# Reshaping a nanobody against a Streptomyces STAS domain

A glycine, tucked between two helical stretches and flanked by leucines, marks this site on a STAS domain-containing protein from Streptomyces. All structures and binding effects here are computed, and they may be mistaken.

Target sequence: MTAMLRVTERAGDRVVVELPEDVDLDSTPGLRAVGDRLIDEGCRHLTLDCSRTVYLDSTGISAIVTWYQRLDAVSGSLTLSGVNEHLYSLLTRLGLHTAITITPGTAADDKQGS

Starting nanobody: QVQLVESGGGLVQAGGSLRLSCAASGATVSRYNMTWFRQAPGKEREFVAAVKATDGKTTYLPSVKGRFTISRDNAKNTVYLQMSSLKPEDTAVYYCGGVGPNIPAYEGLIAYWGQGTQVTVSS

Predicted complex (target, then binder):
């Protein structure tokens, strides 16, 4: 199954997309193409829903930084939502939260709310 | 010809405090996102703290938040890291870095680095 960015919400210049389970060397080229097209088409405020994302490597991080820089250049914003504890630790050790909004996830599949 | 020179490192017992300084020349610290990173032996360099050029907002590695404070003194063109409640896990070489105001303090994008200052926290 080819990894895809799934647009889950679009309202004006605001877009929400769902990232796949793995964001890595194999999946990132397709994700980058969609994300770049959304920004080309006028997206200014992009939210990456990471609630299904388990794995994110340096290739995926590079794409996210590139999208941030493009959005910042047009006075927009980038947000990562639903980020699990492991990814949150990784991204904060890299310093990405200094400029990119990163929101930890509370969702666990099919578990009762706490 | 931007130069960043760290100082104030040393040996300190757990629970103790140190203040690190990063003196800048060739650049005005208030125009840059200034950051501290650290690297323990055998580990990757990791983000510690940053102060934004545009609004002075501070950001911290979660494990040091509440114990460390980044600040800047524009008159002395210097950035500080006040460290308290130090733990052996804080032992590392601490590096001051700077990046343009619209760039995240992501290690791969840091434009200027200092030489580092050693902090050793003994139990």
């Amino acid at each position: 199954m080819t990894a895809m960015l799934r647009v889950t919400e679009r309202a004006g210049d605001r877009v929400v997309v769902e990232l796949p389970e793995d964001v890595d060397l194999d999946s990132t080229p397709g994700l980058r193409a969609v994300g770049d097209r959304l920004i080309d088409e006028g997206c200014r405020h992009l939210t990456l829903d990471c609630s299904r994302t388990v794995y994110l490597d340096s290739t995926g991080i590079s794409a996210i930084v590139t999208w941030y820089q493009r959005l910042d250049a047009v006075s927009g914003s980038l947000t990562l939502s639903g980020v699990n504890e492991h990814l949150y630790s990784l991204l904060t050790r890299l310093g990405l939260h200094t400029a990119i909004t990163i929101t930890p996830g509370t969702a666990a599949d099919d578990k009762q709310g706490s | 010809q931007v130069q960043l020179v760290e100082s104030g490192g040393g040996l300190v017992q757990a629970g103790g405090s140190l203040r690190l300084s990063c003196a800048a020349s060739g650049a005005t610290v208030s125009r840059y996102n200034m950051t501290w990173f650290r690297q323990a032996p055998g580990k990757e360099r990791e983000f510690v703290a940053a102060v934004k050029a545009t609004d002075g907002k501070t950001t911290y590695l979660p494990s040091v938040k509440g114990r460390f404070t980044i600040s800047r003194d524009n008159a002395k063109n210097t950035v500080y890291l006040q460290m308290s409640s130090l733990k052996p896990e804080d032992t590392a070489v601490y590096y001051c870095g700077g990046v343009g105001p619209n760039i995240p303090a992501y290690e791969g994008l840091i434009a200027y680095w200092g030489q580092g200052t050693q902090v050793t926290v003994s139990s």

Residues are numbered sequentially along each chain, without an antibody scheme. The nanobody's framework meets target Thr92 through Thr98, a stretch containing that glycine, Gly95, while its CDR3 loop reaches target Ile61, Val65 and Tyr68. Every swap is in the nanobody, and each mutant is made from and compared with the best design so far, initially the starting sequence.

## A50N, P104R and Y106F

Predicted binding is sharply reduced by A50N, P104R and Y106F. Ala50 in CDR2 grazed target Thr98. In CDR3, Pro104 lay against target Tyr68 and Ala99, and Tyr106 against Ile61, Val65, Leu94 and Leu96. The mutant cannot be placed reliably, but charged arginine may suit these largely nonpolar surroundings poorly.

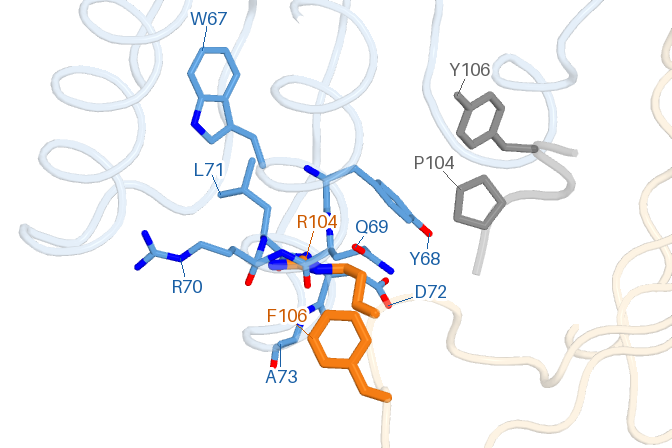
Y106F and P104R, overlaid on the earlier pose near target Tyr68 and Gln69, with old side chains gray, new ones orange and target residues blue. Dashes in these pictures mark polar contacts in a single prediction; the text follows the consensus of the predictions, so the two can differ.

## N102K and A105G

The CDR3 swaps N102K and A105G are predicted to diminish binding greatly. Asn102 brushed target Tyr68 and Asp72, while Ala105 rested on target Thr98 and hydrogen-bonded to it through its backbone. No dependable complex emerges; glycine may loosen the loop.

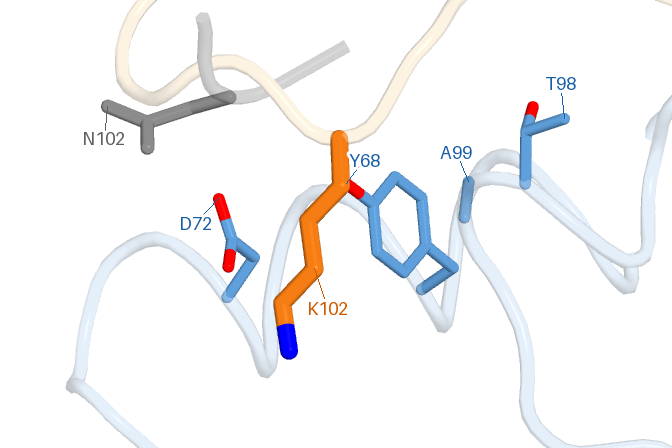
N102K near target Tyr68 and Asp72.

## N102G, P104L and A105M

With N102G, P104L and A105M, predicted binding is again much reduced, and the new contacts are uncertain. Leucine and methionine could pack against target Tyr68 and Thr98, but losing proline while adding glycine might unsettle CDR3.

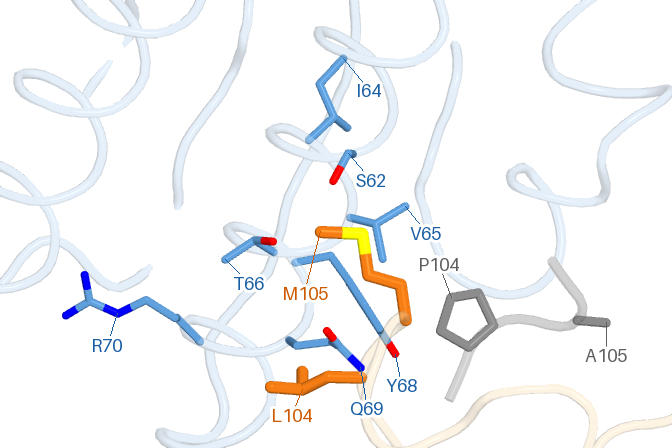
A105M and P104L, overlaid on the earlier pose near target Val65, Tyr68 and Gln69.

## T59F and P104E

T59F with P104E leaves predicted binding greatly reduced, with no trustworthy placement. Thr59 in CDR2 sat against target His97 and Thr98, where phenylalanine may be too bulky. Glu104 would bring charge to the nonpolar face of target Tyr68 and Ala99.

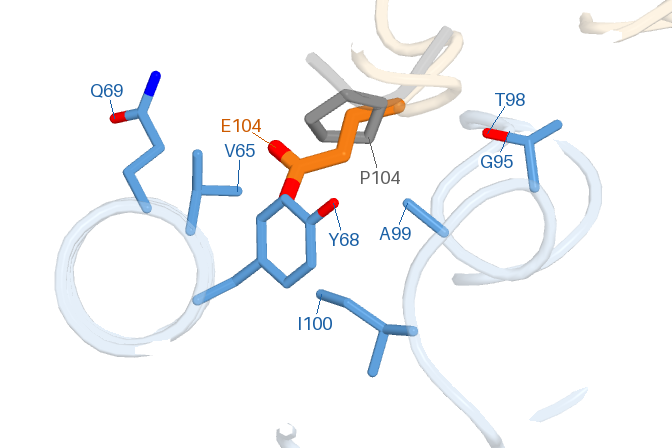
P104E, overlaid on the earlier pose near target Tyr68 and Ala99.

## A105V and Y106R

Together, A105V and Y106R are predicted to diminish binding severely. The arrangement is unresolved, but trading an aromatic ring for a charge beside target Val65, Leu94 and Leu96 is plausibly costly. Branched valine might also crowd target Thr98.

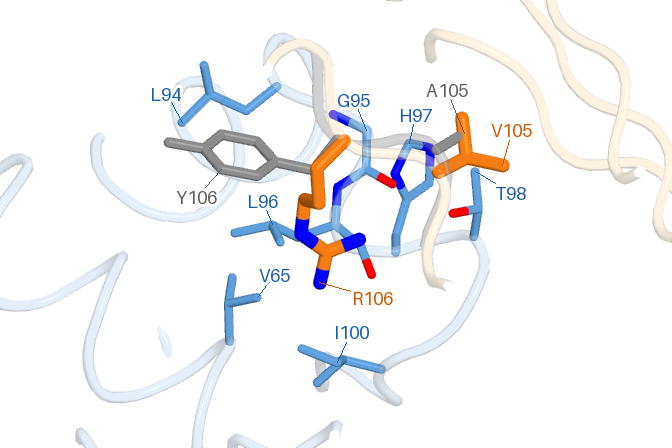
Y106R and A105V, overlaid on the earlier pose near target Leu94, Leu96 and Thr98.

## Y32L, E107F and L109N

Predicted binding is improved by Y32L, E107F and L109N, and all three are carried forward. In CDR3, Glu107 only skimmed target Leu94, whereas Phe107 packs against it and makes a backbone-to-backbone hydrogen bond. That nonpolar pairing may outweigh Ala105 losing its hold on target Thr98. Asn109 still brushes target Val65, and position 32 in CDR1 has no lasting contact either way.

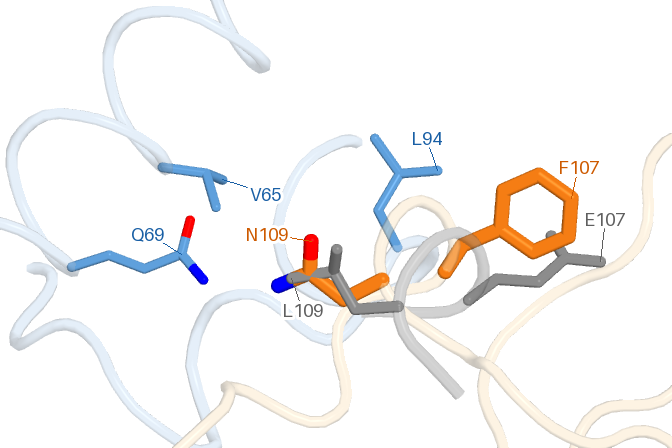
E107F and L109N near target Val65, Gln69 and Leu94.

## F107E and N109L

The reversions F107E and N109L leave predicted binding reduced. Ala105 regains target Thr98, and Glu107 keeps the backbone bond to target Leu94 but loses the packing. The bond therefore needs no ring, and Y32L alone does not reproduce the gain.

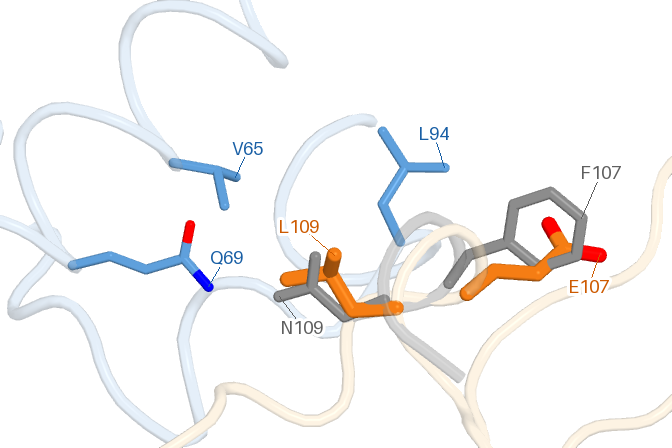
F107E and N109L near target Val65, Gln69 and Leu94.

## T59D, P104G and Y106V

A steep drop in predicted binding follows T59D, P104G and Y106V. No credible complex is found. Smaller side chains at 104 and 106 would probably cover less of target Tyr68 and Leu96, while Asp59 adds charge beside target Thr98.

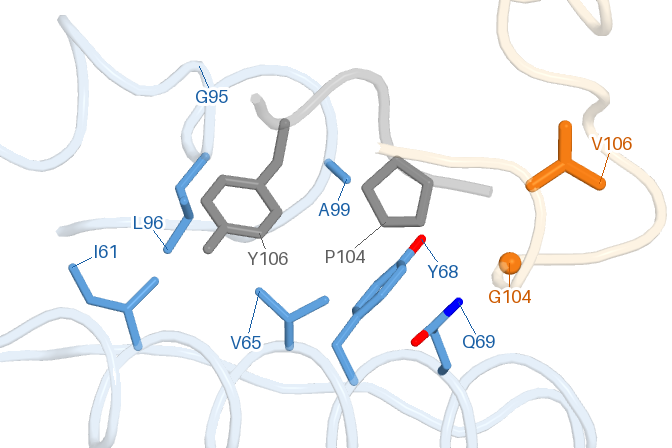
Y106V and P104G, overlaid on the earlier pose near target Ile61, Val65 and Tyr68.

## T59S, P104F and F107M

With T59S, P104F and F107M, predicted binding is essentially unchanged, so they are not kept. Phe104 extends its reach to target Val65, Gln69, Leu96 and Ile100, and Met107 preserves both interactions with target Leu94. Ser59 loses target His97, perhaps offsetting the broader packing.

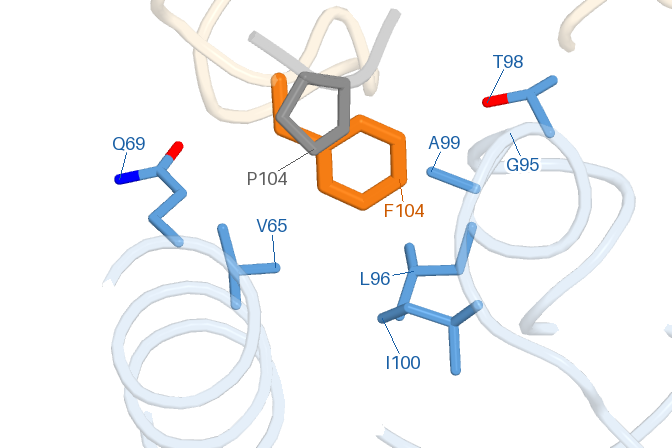
P104F near target Val65, Leu96, Ala99 and Ile100.

## K52R and P104I

K52R and P104I are predicted to boost binding, and both join the best design so far. Ile104 keeps target Tyr68 and Ala99 and adds Leu96 and Ile100, suiting this hydrophobic patch. Tyr106 now also meets target Gly95. Arg52 in CDR2 only grazes target Thr98, as lysine did, though neither swap is tested alone.

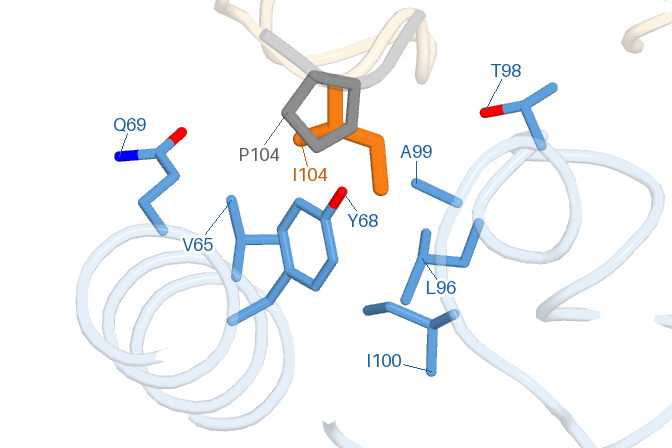
P104I near target Tyr68, Leu96, Ala99 and Ile100.

## T59D, I104T and Y106W

Predicted binding is heavily reduced with T59D, I104T and Y106W. Trp106 touches the same target residues as tyrosine, but smaller, polar Thr104 retains only target Ala99, and Asp59 loses target His97. The lost packing is a likely cause.

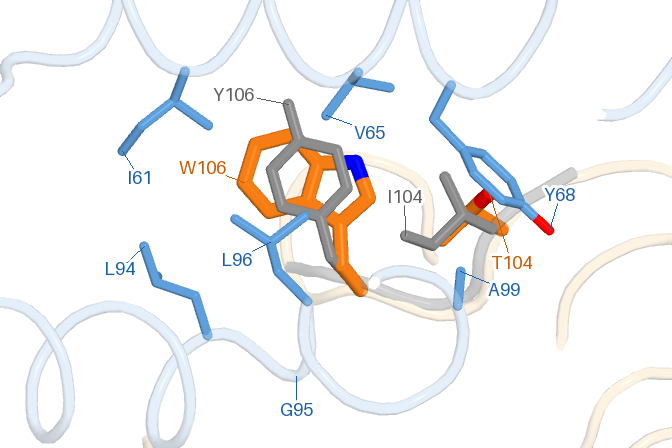
Y106W and I104T near target Val65, Tyr68, Leu96 and Ala99.

## I104P, F107L and N109L

I104P, F107L and N109L leave predicted binding about unchanged and are set aside. Pro104 gives up target Leu96 and Ile100, and Tyr106 leaves target Gly95. Ala105's restored bond and packing with target Thr98 may compensate, while Leu107 holds target Leu94 as phenylalanine did.

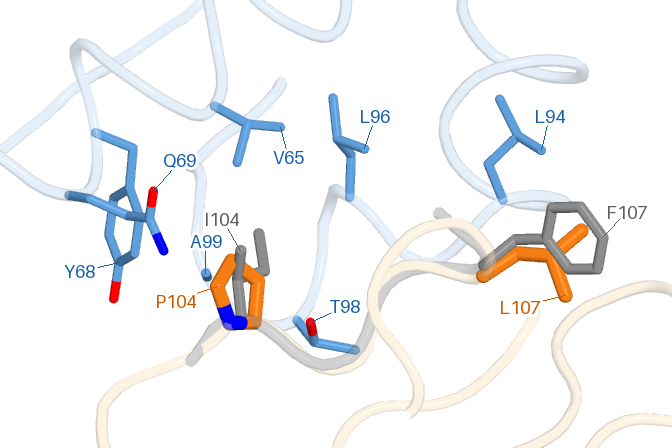
I104P and F107L near target Tyr68, Leu94 and Ala99.

## I104M and N109P

The pair I104M and N109P is predicted to diminish binding drastically, leaving no reliable geometry. Methionine remains hydrophobic, and Asn109 only brushed target Val65 and Gln69, so the old contacts explain little. Proline may distort the loop.

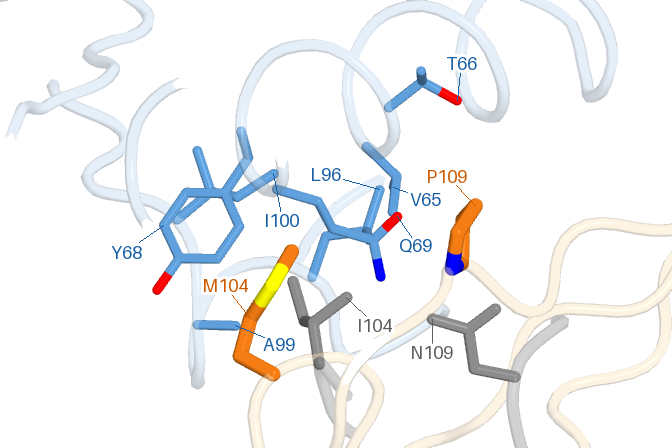
I104M and N109P near target Val65, Tyr68 and Gln69.

## R52S and Y106F

After R52S and Y106F, predicted binding is reduced. Ser52 no longer reaches target Thr98, Phe106 loses target Ile61, and Phe107 stops packing against target Leu94. Tyrosine's hydroxyl may help seat the loop, though Ser52 could share the blame.

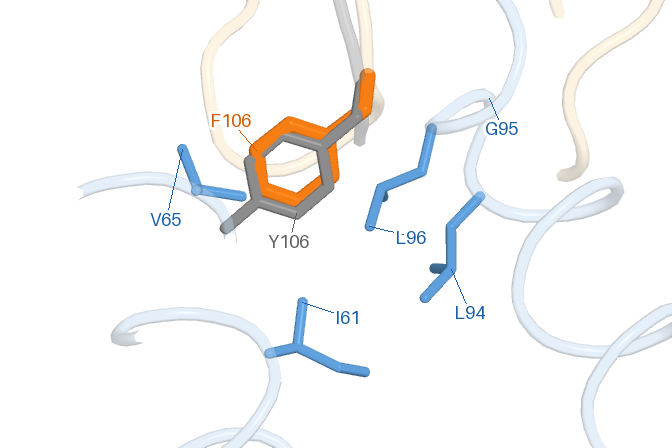
Y106F near target Ile61, Val65 and Leu94.

## I103Q, I104G and N109I

Predicted binding falls far with the CDR3 swaps I103Q, I104G and N109I, and placement is uncertain. Ile103 and Asn109 made only glancing contact with target Gln69. The likelier loss is Ile104, since glycine has no side chain to cover target Tyr68, Leu96 and Ile100.

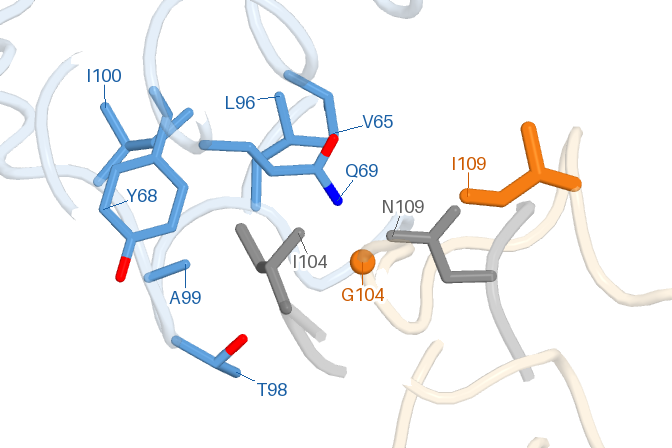
I104G and N109I near target Val65, Tyr68 and Leu96.

## R52K, T59I and N109R

Combining R52K, T59I and N109R is predicted to diminish binding greatly, with no convincing complex. Lys52 was accommodated earlier, which points toward the larger Ile59 beside target His97 and Thr98, or the new charge at 109 near target Val65.

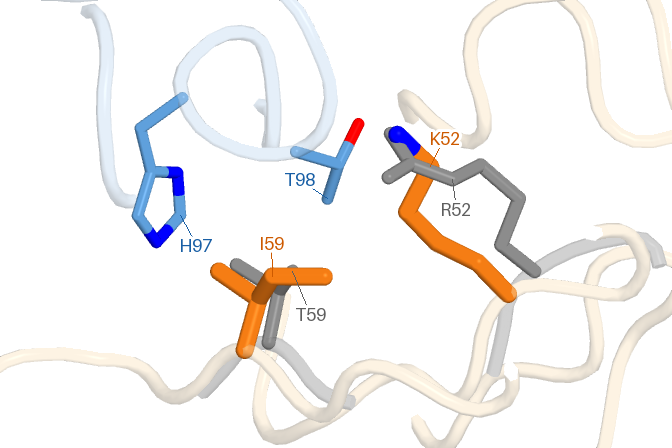
T59I and R52K near target His97 and Thr98.

## R31T, F107L and N109F

R31T, F107L and N109F bring reduced predicted binding. Phe109 settles against target Val65 and Gln69, Leu107 keeps target Leu94, and position 31 in CDR1 remains without a stable contact. Tyr106 loses target Gly95, but that also happened without an overall cost earlier, so the contacts leave the drop unexplained.

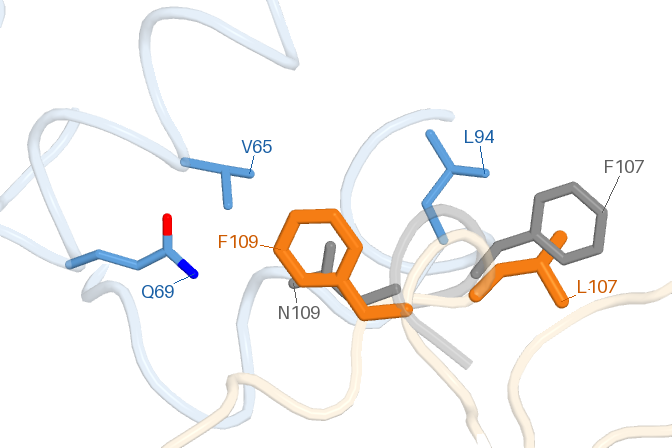
F107L and N109F near target Val65, Gln69 and Leu94.

## T59H and Y106G

With T59H and Y106G, predicted binding is severely reduced. The mutant has no dependable position on the target. Glycine removes the ring that spanned target Ile61, Val65 and Leu94 through Leu96, and His59 may crowd target His97.

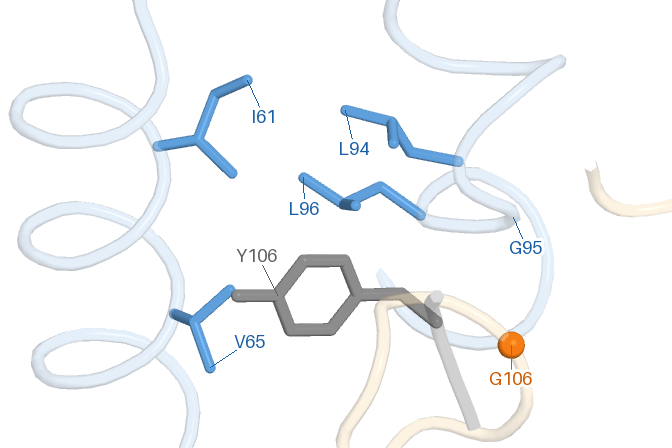
Y106G near target Ile61, Val65, Leu94 and Leu96.

## The resulting nanobody

The best design overall carries Y32L, K52R, P104I, E107F and L109N. Its predicted binding is greatly improved over the start, with moderate confidence in the modelled interface.

Final sequence: QVQLVESGGGLVQAGGSLRLSCAASGATVSRLNMTWFRQAPGKEREFVAAVRATDGKTTYLPSVKGRFTISRDNAKNTVYLQMSSLKPEDTAVYYCGGVGPNIIAYFGNIAYWGQGTQVTVSS

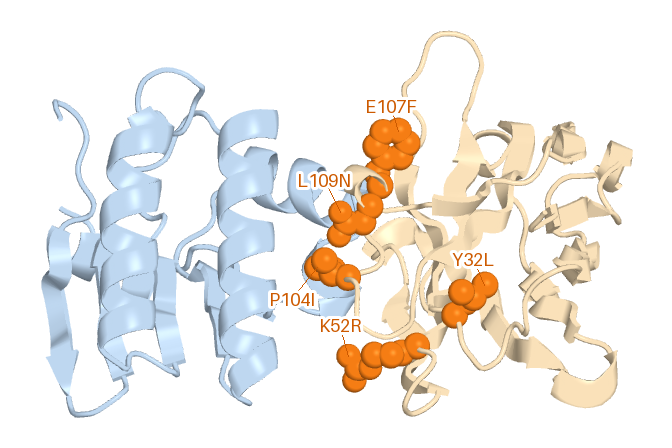
The whole complex, with the target pale blue, the nanobody pale orange and the changed side chains as orange spheres.

## What this target wants

The predictions favor hydrophobic coverage by CDR3. Nanobody Tyr106 spans target Ile61, Val65, Leu94, Gly95 and Leu96. Ile104 covers target Tyr68, Leu96, Ala99 and Ile100, although proline and phenylalanine work in some combinations. Position 107 suits a nonpolar side chain, such as phenylalanine, leucine or methionine, against target Leu94, alongside a backbone hydrogen bond.

The framework, never varied here, supplies the other side of the interface. Nanobody Phe47 and Tyr60 make backbone hydrogen bonds to target Arg93 and His97, respectively, while Glu46, Leu61 and Pro62 collectively cover target Tyr88, Thr92 and Arg93. In CDR2, position 59 appears to prefer a small, neutral residue such as threonine beside target His97 and Thr98.

The predictions disfavor charge or glycine at 104 and 106, threonine at 104, and bulk or aspartate at 59. Because every mutant combines swaps, these preferences remain inferences.